# Designing a minibinder against a Burkholderiales HTH LytTR-type domain-containing protein

Target, the HTH LytTR-type domain-containing protein: MNITERGRLLRVPLAEVLYFKAELKYLTLRTATQSHVMDGSLSELEQRLGDRFLRVHRNALVAKAAVRELERHVPTDGPADADGDNGGELGWAVRIAHVNEWLAVSRRQVAAVREALAGQR

Starting binder: NNLPPSRRRYMMPPNPEAVRRELEKRGLVLDPGTLYIFIPNEEEEGLSEEELEAIMLEAIAEYLRRQQ

The predicted pose of the binder on its target:
């Protein structure tokens, strides 16, 4: 290249995005085949991406088209009282299409997840 | 691939409507069904948000021109 170069531009079709998840210092954008680590705010993404996505938890924004199953998720690892994966409490979780992942759903958002599931048929 | 980035910022256009209008002035149509994520190089990581926005706009414009 004969001109000073900018950084790289990635292009991700919205229809391929399964979810955004906040972890520690960054977001993960997940598709069926890849994960992209990015800066950003789930609140800003929620506002910009509109009704196609559902904030299921303070740490997760999920494509409505990607929700498949909603269940009460019983912790299976570690002691129920220990600080482990689910913290020893029964919580709601949603299964994400294509990737066999479950994401936590806050109690406040359970009804919205059920609505998204019903809307798929 | 799920490791934290080594200080790179992945960014989306902060004002997509302004970006769309500017691209339209150039005869370019922004695809509303695509997320554009910019990964600054090391020299760019120190730039202001306004400067990065301008660089992202030019990168998107260049991509769109090649699609024609």
């Amino acid at each position: 290249m004969n001109i000073t170069e900018r950084g790289r531009l990635l292009r991700v079709p919205l229809a391929e995005v399964l979810y955004f998840k906040a972890e520690l210092k960054y977001l993960t954008l997940r598709t069926a085949t890849q994960s992209h680590v990015m800066d950003g705010s789930l609140s800003e993404l929620e506002q910009r991406l509109g009704d196609r996505f559902l904030r299921v938890h303070r740490n997760a924004l999920v494509a409505k088209a990607a929700v498949r199953e909603l269940e009460r998720h019983v912790p299976t690892d570690g002691p129920a009282d220990a600080d482990g994966d689910n913290g020893g409490e029964l919580g709601w979780a949603v299964r994400i299409a294509h990737v066999n992942e479950w994401l936590a759903v806050s109690r406040r958002q359970v009804a919205a997840v059920r609505e998204a599931l019903a809307g798929q048929r | 691939n799920n490791l934290p980035p080594s200080r790179r910022r992945y960014m989306m256009p902060p004002n997509p409507e302004a970006v769309r209008r500017e691209l339209e002035k150039r005869g370019l149509v922004l695809d509303p069904g695509t997320l554009y994520i910019f990964i600054p190089n090391e020299e760019e990581e120190g730039l202001s948000e306004e400067e990065l926005e301008a660089i992202m706009l030019e990168a998107i414009a260049e991509y769109l021109r090649r699609q024609q």

All structures and binding outcomes here are computer predictions rather than measurements.

## 1. Binder positions 3 and 39

The first variant changed leucine 3 to lysine and isoleucine 39 to aspartate. Leu3 only grazed the target's Val37, while Ile39, on the binder's strand, made a backbone hydrogen bond with target Arg8 and rested against Leu10.

Predicted affinity fell sharply, and no reliable complex emerged. Aspartate is short, charged and poorly suited to strands, which makes it the likelier cause, though the changes were not separated.

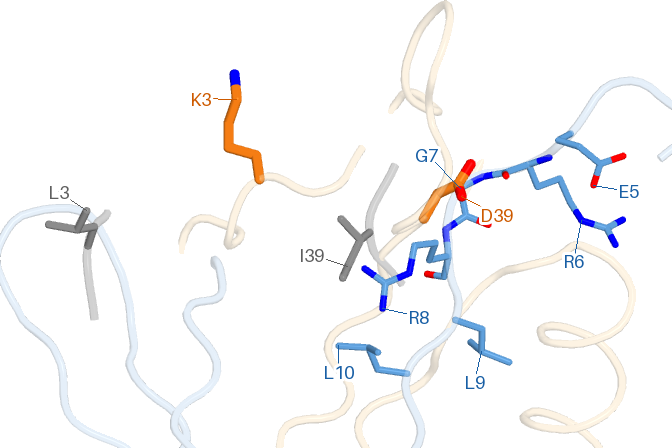
Isoleucine 39 to aspartate and leucine 3 to lysine, overlaid on the earlier pose near target Arg8 and Leu10, with old side chains gray, new ones orange and target residues blue. Only one of the repeated predictions is pictured each time, with dashes for its possible hydrogen bonds; only those that persist from model to model count as bonds in the text.

## 2. Binder positions 4 and 63

Next came proline 4 to valine and tyrosine 63 to leucine. Pro4 brushed target Tyr26, and Tyr63 lay against target Arg11 and hydrogen-bonded to it.

Predicted affinity held level. Leu63 touched target Leu9 and Arg11, Val4 had no lasting contact, and the binder's Pro13 and Pro14 lost backbone hydrogen bonds to target Arg48. Apparently the tyrosine's hydrogen bond was dispensable. The starting design stayed.

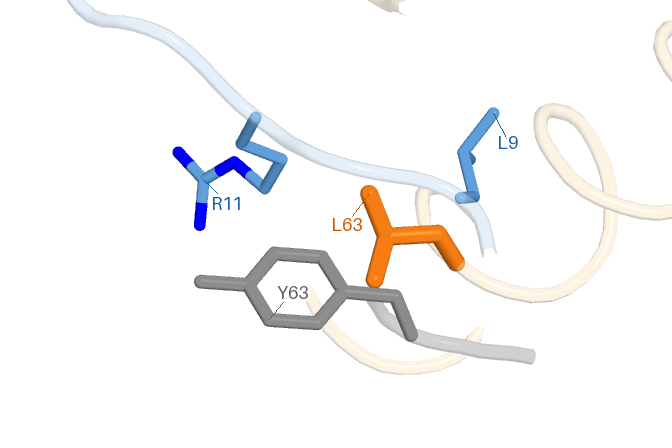
Tyrosine 63 to leucine, beside target Leu9 and Arg11.

## 3. Binder positions 36 and 63

This variant combined tyrosine 36 to glycine with tyrosine 63 to valine. Both rings lay against target Arg11, and Tyr36 also covered target Leu9.

The predicted loss was large, with no dependable pose. Since position 63 had tolerated leucine, suspicion fell on Gly36, which removed a broad packing surface and probably loosened the strand.

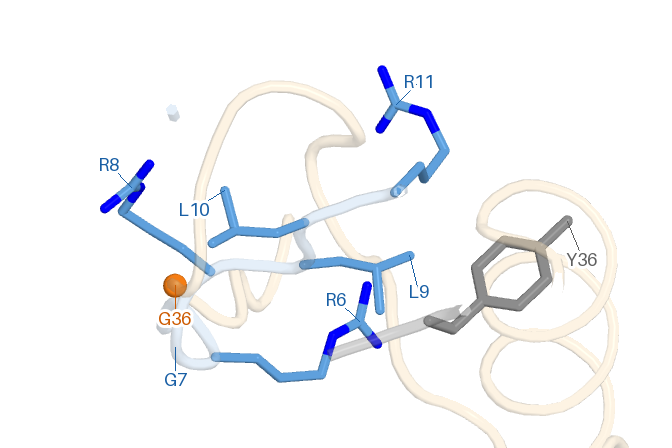
Tyrosine 36 to glycine, overlaid on the earlier pose near target Leu9 and Arg11.

## 4. Binder positions 2, 10, 32 and 39

The changes were asparagine 2 to tryptophan, tyrosine 10 to phenylalanine, proline 32 to leucine and isoleucine 39 to valine. Asn2 and Pro32 were peripheral, and Ile39 contacted target Arg8 and Leu10. Tyr10 sat against target Val37 and Met38 and shared a backbone hydrogen bond with target Asp39.

Predicted affinity was essentially unchanged, and nothing was kept. Val39, another branched strand former, preserved isoleucine's contacts, while Trp2 and Leu32 only skimmed the target. Phe10 had no persistent contact, suggesting that the tyrosine had contributed little.

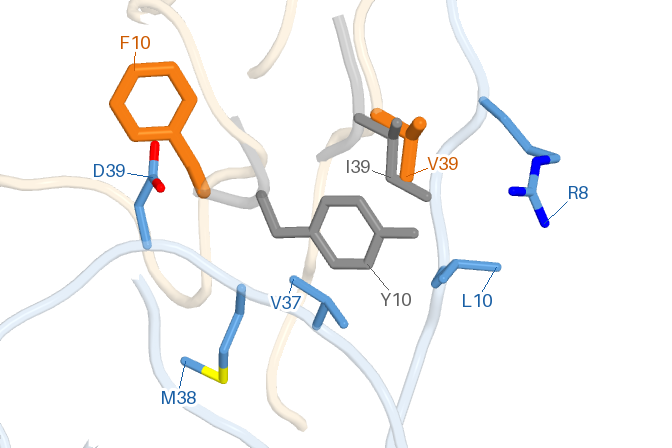
Tyrosine 10 to phenylalanine and isoleucine 39 to valine, with target Arg8, Leu10, Val37, Met38 and Asp39.

## 5. Binder positions 34 and 63

Threonine 34 to glutamate was paired with tyrosine 63 to aspartate. Both original residues leaned on target Arg11.

There was no clear predicted gain or loss, so the starting design remained. Glu34 and Asp63 each formed a salt bridge with that arginine. Charge pairs on a surface may only repay the cost of shedding water.

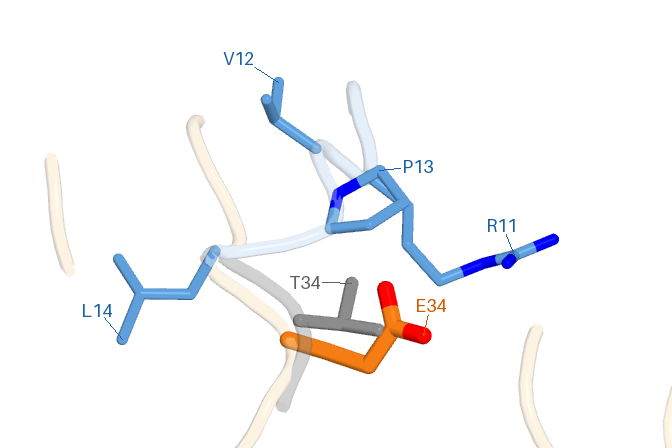
Threonine 34 to glutamate, with target Arg11 through Leu14.

## 6. Binder positions 33, 39, 58 and 59

This variant carried glycine 33 to aspartate, isoleucine 39 to glutamate, glutamate 58 to lysine and alanine 59 to leucine. Gly33 and Ile39 made backbone hydrogen bonds with target Leu14 and Arg8, respectively. On the binder's last helix, Glu58 grazed target Arg6 and Ala59 touched Leu9.

Predicted affinity rose, making this the best design so far. Asp33 kept its backbone bond and added a salt bridge to target Arg52, while the larger Leu59 reached target Arg6 as well as Leu9. Either could have helped. Lys58 made no steady contact, and Glu39 kept its backbone bond but left target Leu10. Position 39 could therefore accept a negative charge, perhaps because glutamate is longer than aspartate and more comfortable in strands.

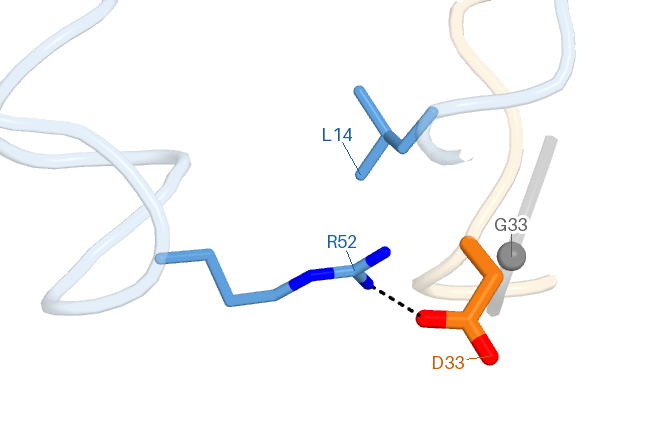
Glycine 33 to aspartate, with target Leu14 and Arg52.

## 7. Binder positions 5 and 41

Two loop changes followed, proline 5 to alanine and asparagine 41 to serine. Pro5 lightly touched target Val37. Asn41 hydrogen-bonded to the backbone of target Glu5 and rested on Arg6.

The pair brought a predicted gain and joined the best design so far. Ala5 had no regular contact, while Ser41 kept the hydrogen bond and settled against target Glu5. The binder's Glu43 gained hydrogen bonds to target Thr4, so the smaller serine may have let this segment sit closer.

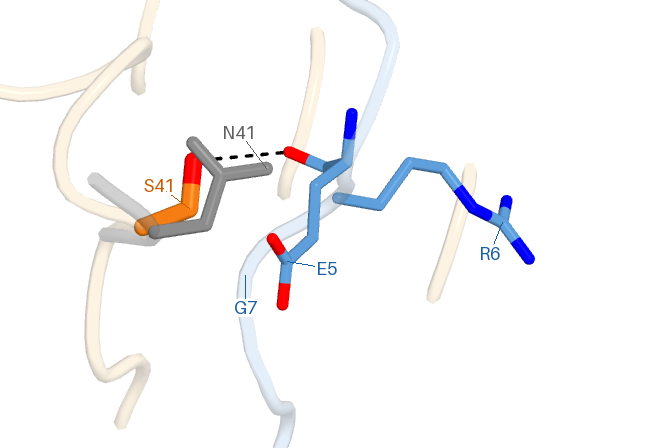
Asparagine 41 to serine, beside target Glu5, Arg6 and Gly7.

## 8. Binder positions 33, 37, 41 and 51

Here the changes were aspartate 33 to glutamate, isoleucine 37 to phenylalanine, serine 41 to proline and glutamate 51 to aspartate. Asp33 bonded to target Leu14 and Arg52, and Ser41 to target Glu5. Ile37 paired with the backbone of target Leu10 and nestled among Leu10, Val12 and His36. Glu51 had no stable contact.

Predicted affinity dropped steeply, leaving no trustworthy pose. Phe37 may have crowded the strand pairing, and Pro41 would have lacked both serine's hydroxyl and its backbone NH.

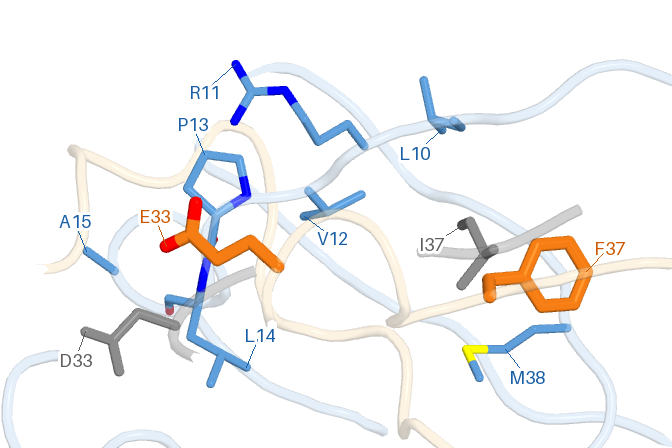
Isoleucine 37 to phenylalanine and aspartate 33 to glutamate, overlaid on the earlier pose near target Leu10, Val12 and Leu14.

## 9. Binder positions 8 and 16

Arginine 8 to threonine accompanied proline 16 to tyrosine. Arg8 hardly reached target Val37, whereas Pro16, in the binder's first helix, sat against target Arg48.

A large predicted loss followed, and the complex could not be placed with confidence. Proline often suits the start of a helix, so replacing it may have disturbed the local shape, although Thr8 could also have mattered.

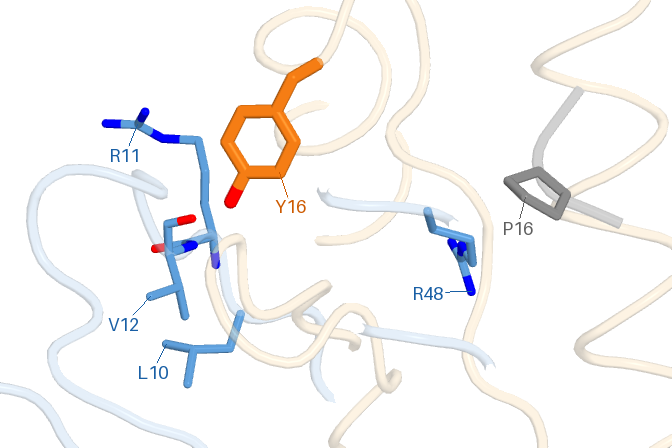
Proline 16 to tyrosine, overlaid on the earlier pose with target Leu10, Val12 and Arg48.

## 10. Binder positions 38 and 41

This variant made the changes phenylalanine 38 to leucine and serine 41 to leucine. Phe38 lay over target Gly7 and Arg8, and Ser41 hydrogen-bonded to target Glu5.

Predicted affinity fell a long way, without a credible pose. A bulky, nonpolar Leu41 plausibly fitted badly where small polar residues had sat, and position 38 had also lost its ring.

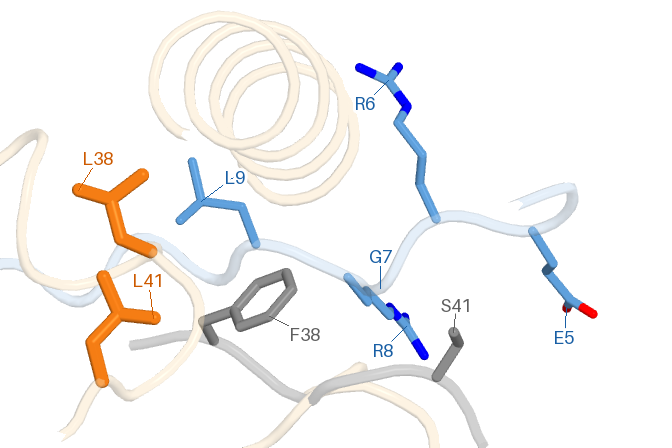
Phenylalanine 38 to leucine and serine 41 to leucine, overlaid on the earlier pose along target Glu5 through Leu9.

## 11. Binder positions 38 and 59

Phenylalanine 38 to leucine returned, now with leucine 59 to methionine. Phe38 covered target Gly7 and Arg8, and Leu59 touched target Leu9.

This time the predicted loss was plain but smaller. Leu38 touched only target Gly7, while Met59 reached target Arg8 and Leu9. The binder's Glu43 lost backbone bonds to target Thr4 and Glu5, and its Glu44 left target Ile3. A flat ring may cover the glycine better than leucine does. The milder result also implicated Leu41 in the previous variant.

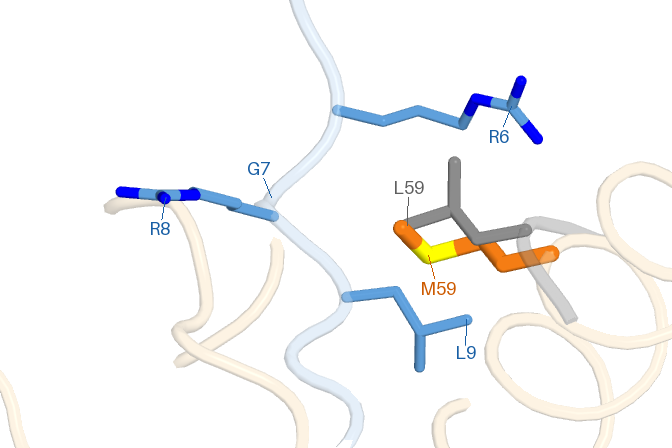
Leucine 59 to methionine, with target Arg6 through Leu9.

## 12. Binder positions 36 and 62

The next pair was tyrosine 36 to arginine and glutamate 62 to tyrosine. Tyr36 spanned target Leu9 and Arg11, and Glu62 formed a salt bridge with target Arg6.

Predicted affinity plunged, and no convincing arrangement was found. The variant put a positive charge near one target arginine and removed the acidic partner of another, either of which could have hurt.

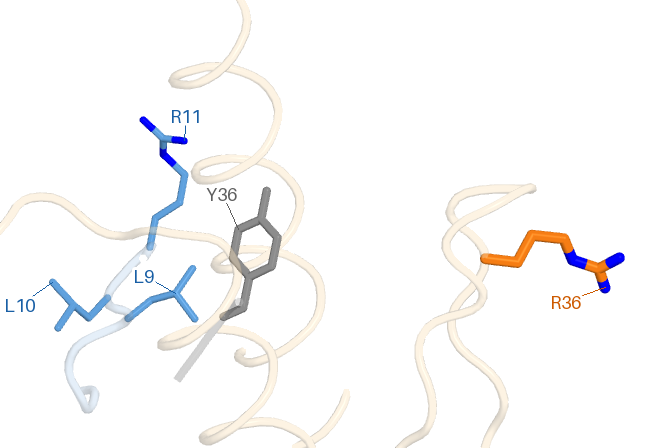
Tyrosine 36 to arginine, overlaid on the earlier pose beside target Leu9, Leu10 and Arg11.

## 13. Binder positions 16 and 35

Proline 16 to aspartate came with leucine 35 to aspartate. Pro16 touched target Arg48. Leu35 paired with the backbone of target Val12 and packed against Val12 and Phe20.

The result was a heavy predicted loss. Asp16 had no sustained contact. Asp35 kept the backbone bond, touched target Leu14 and formed a salt bridge with Arg48, but no longer packed on Val12 or Phe20. The binder's residues 9 and 10 each lost a hydrogen bond too. The salt bridge probably could not offset placing a charge in a hydrophobic patch.

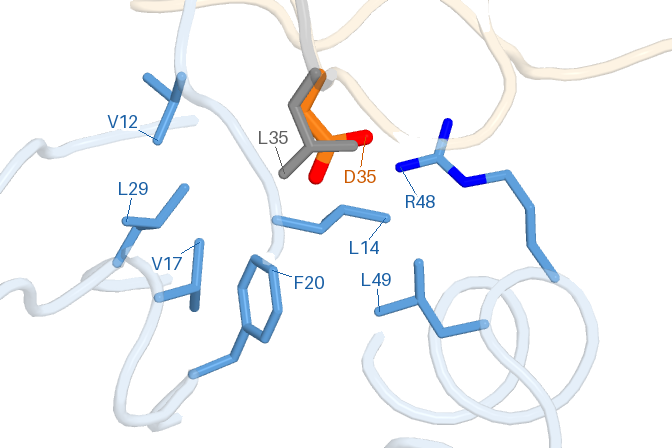
Leucine 35 to aspartate, among target Val12, Leu14, Phe20 and Arg48.

## 14. Binder positions 10 and 14

This variant introduced tyrosine 10 to glycine and proline 14 to lysine. Tyr10 now touched target Leu10, His36 and Met38, with backbone bonds to target Val37 and Asp39. Pro14 had no consistent contact.

Predicted affinity rose, and both changes entered the best design so far. Gly10 kept both backbone bonds, while Lys14 stayed clear of the target. The contacts did not explain the gain, though extra flexibility may have eased the loop's fit.

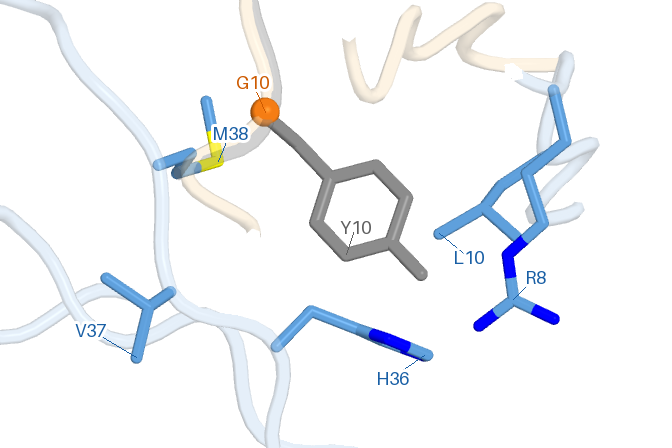
Tyrosine 10 to glycine, with target Leu10, His36, Val37 and Met38.

## 15. Binder positions 36 and 37

Tyrosine 36 to histidine was combined with isoleucine 37 to threonine. Tyr36 covered target Leu9 and Arg11, while Ile37 met target Leu10 through both backbone and side chain.

Predicted affinity fell drastically, with the pose left uncertain. Both replacements were smaller and more polar, which probably weakened packing on both faces of the strand.

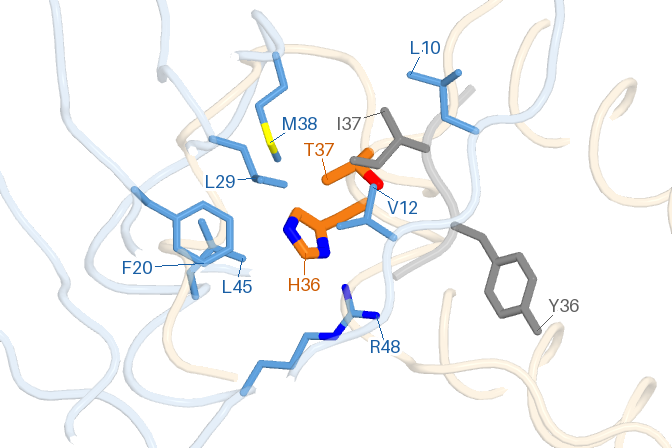
Isoleucine 37 to threonine and tyrosine 36 to histidine, overlaid on the earlier pose near target Leu10, Val12 and Met38.

## 16. Binder positions 43 and 60

These helix changes were glutamate 43 to isoleucine and isoleucine 60 to proline. Glu43 touched target Ile3 and hydrogen-bonded to Thr4 and the Glu5 backbone. Ile60 rested on target Leu9.

The predicted loss was severe, and no reliable pose remained. Isoleucine's side chain cannot replace glutamate's hydrogen bonds, and Pro60 would probably have kinked its helix.

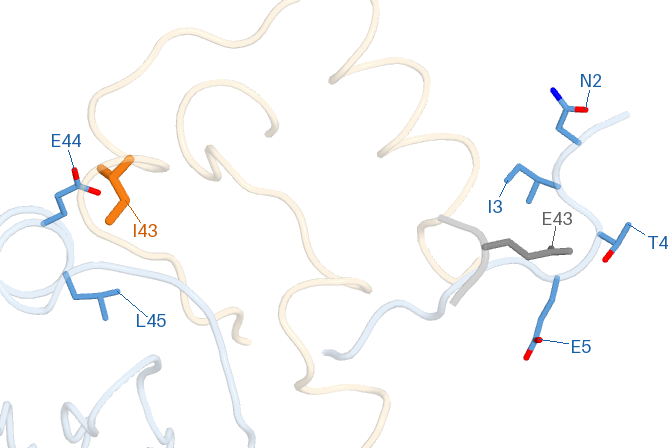
Glutamate 43 to isoleucine, overlaid on the earlier pose near target Ile3, Thr4 and Glu5.

## 17. Binder positions 9, 12, 16 and 36

The changes were arginine 9 to tryptophan, methionine 12 to isoleucine, proline 16 to threonine and tyrosine 36 to threonine. Arg9 formed a salt bridge with target Asp39, bonded to the Lys25 backbone and touched Tyr26, Val37 and Met38. Met12 lay on target Met38 and Leu45, Pro16 on Arg48, and Tyr36 on Leu9 and Arg11.

Predicted affinity collapsed, again without a dependable complex. Losing the salt bridge was one plausible cause, but every variant that replaced Pro16 or Tyr36 had also fared badly.

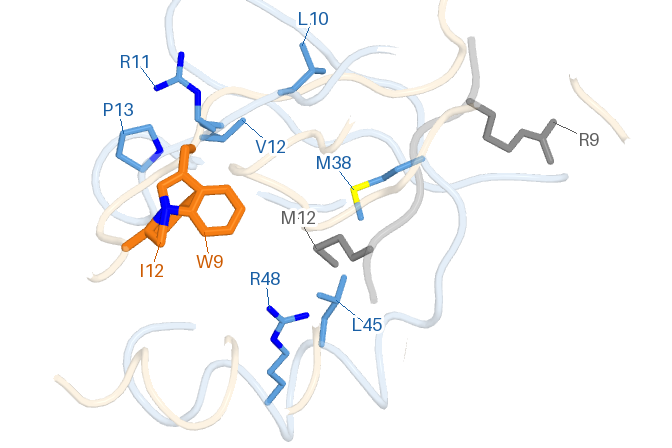
Arginine 9 to tryptophan and methionine 12 to isoleucine, overlaid on the earlier pose with target Met38, Leu45 and Arg48.

## What the predictions favor for this target

Variant 14 was the best overall. It accumulated the changes from variants 6, 7 and 14, with a confidently modelled interface and a large predicted gain over the start.

Final binder: NNLPASRRRGMMPKNPEAVRRELEKRGLVLDPDTLYIFEPSEEEEGLSEEELEAIMLKLIAEYLRRQQ

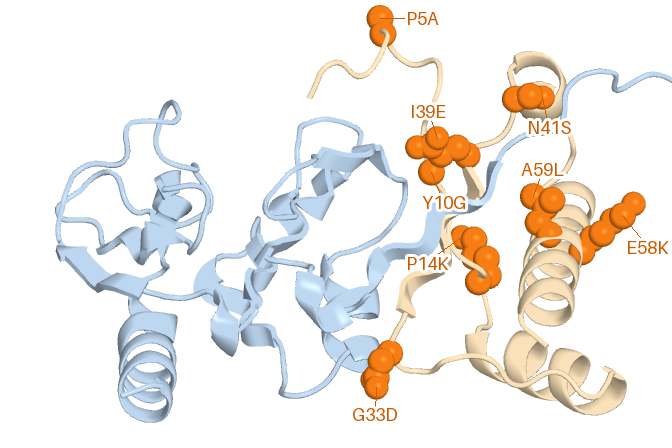
The final complex, with the target pale blue, the binder pale orange and side chains that differ from the start as orange spheres.

The predictions favor a binder whose residues 33 to 39 pair, backbone to backbone, with target Arg8 through Leu14. That stretch did best with hydrophobic Leu35 and Ile37 and aromatic Tyr36 and Phe38, supported by the binder's Leu59 and Ile60 against target Leu9. Position 63 was more forgiving.

Around this core, the final design placed acidic Asp33, Glu39 and Glu62 opposite target Arg52, Arg8 and Arg6. Its small polar Ser41, together with Glu43 and Glu44, hydrogen-bonded to the target's N-terminal loop. In the binder's own N-terminal region, Arg9 paired with target Asp39, Met12 and Pro16 supplied packing, and position 10 needed only its backbone.

The predictions argue against charge at binder position 35, aspartate at 39, bulk at 41, proline within the last helix, and replacing Pro16, Tyr36 or Ile37. Extra salt bridges to target Arg11 brought no predicted gain. Because changes always came in groups, these preferences for individual positions remain inferences.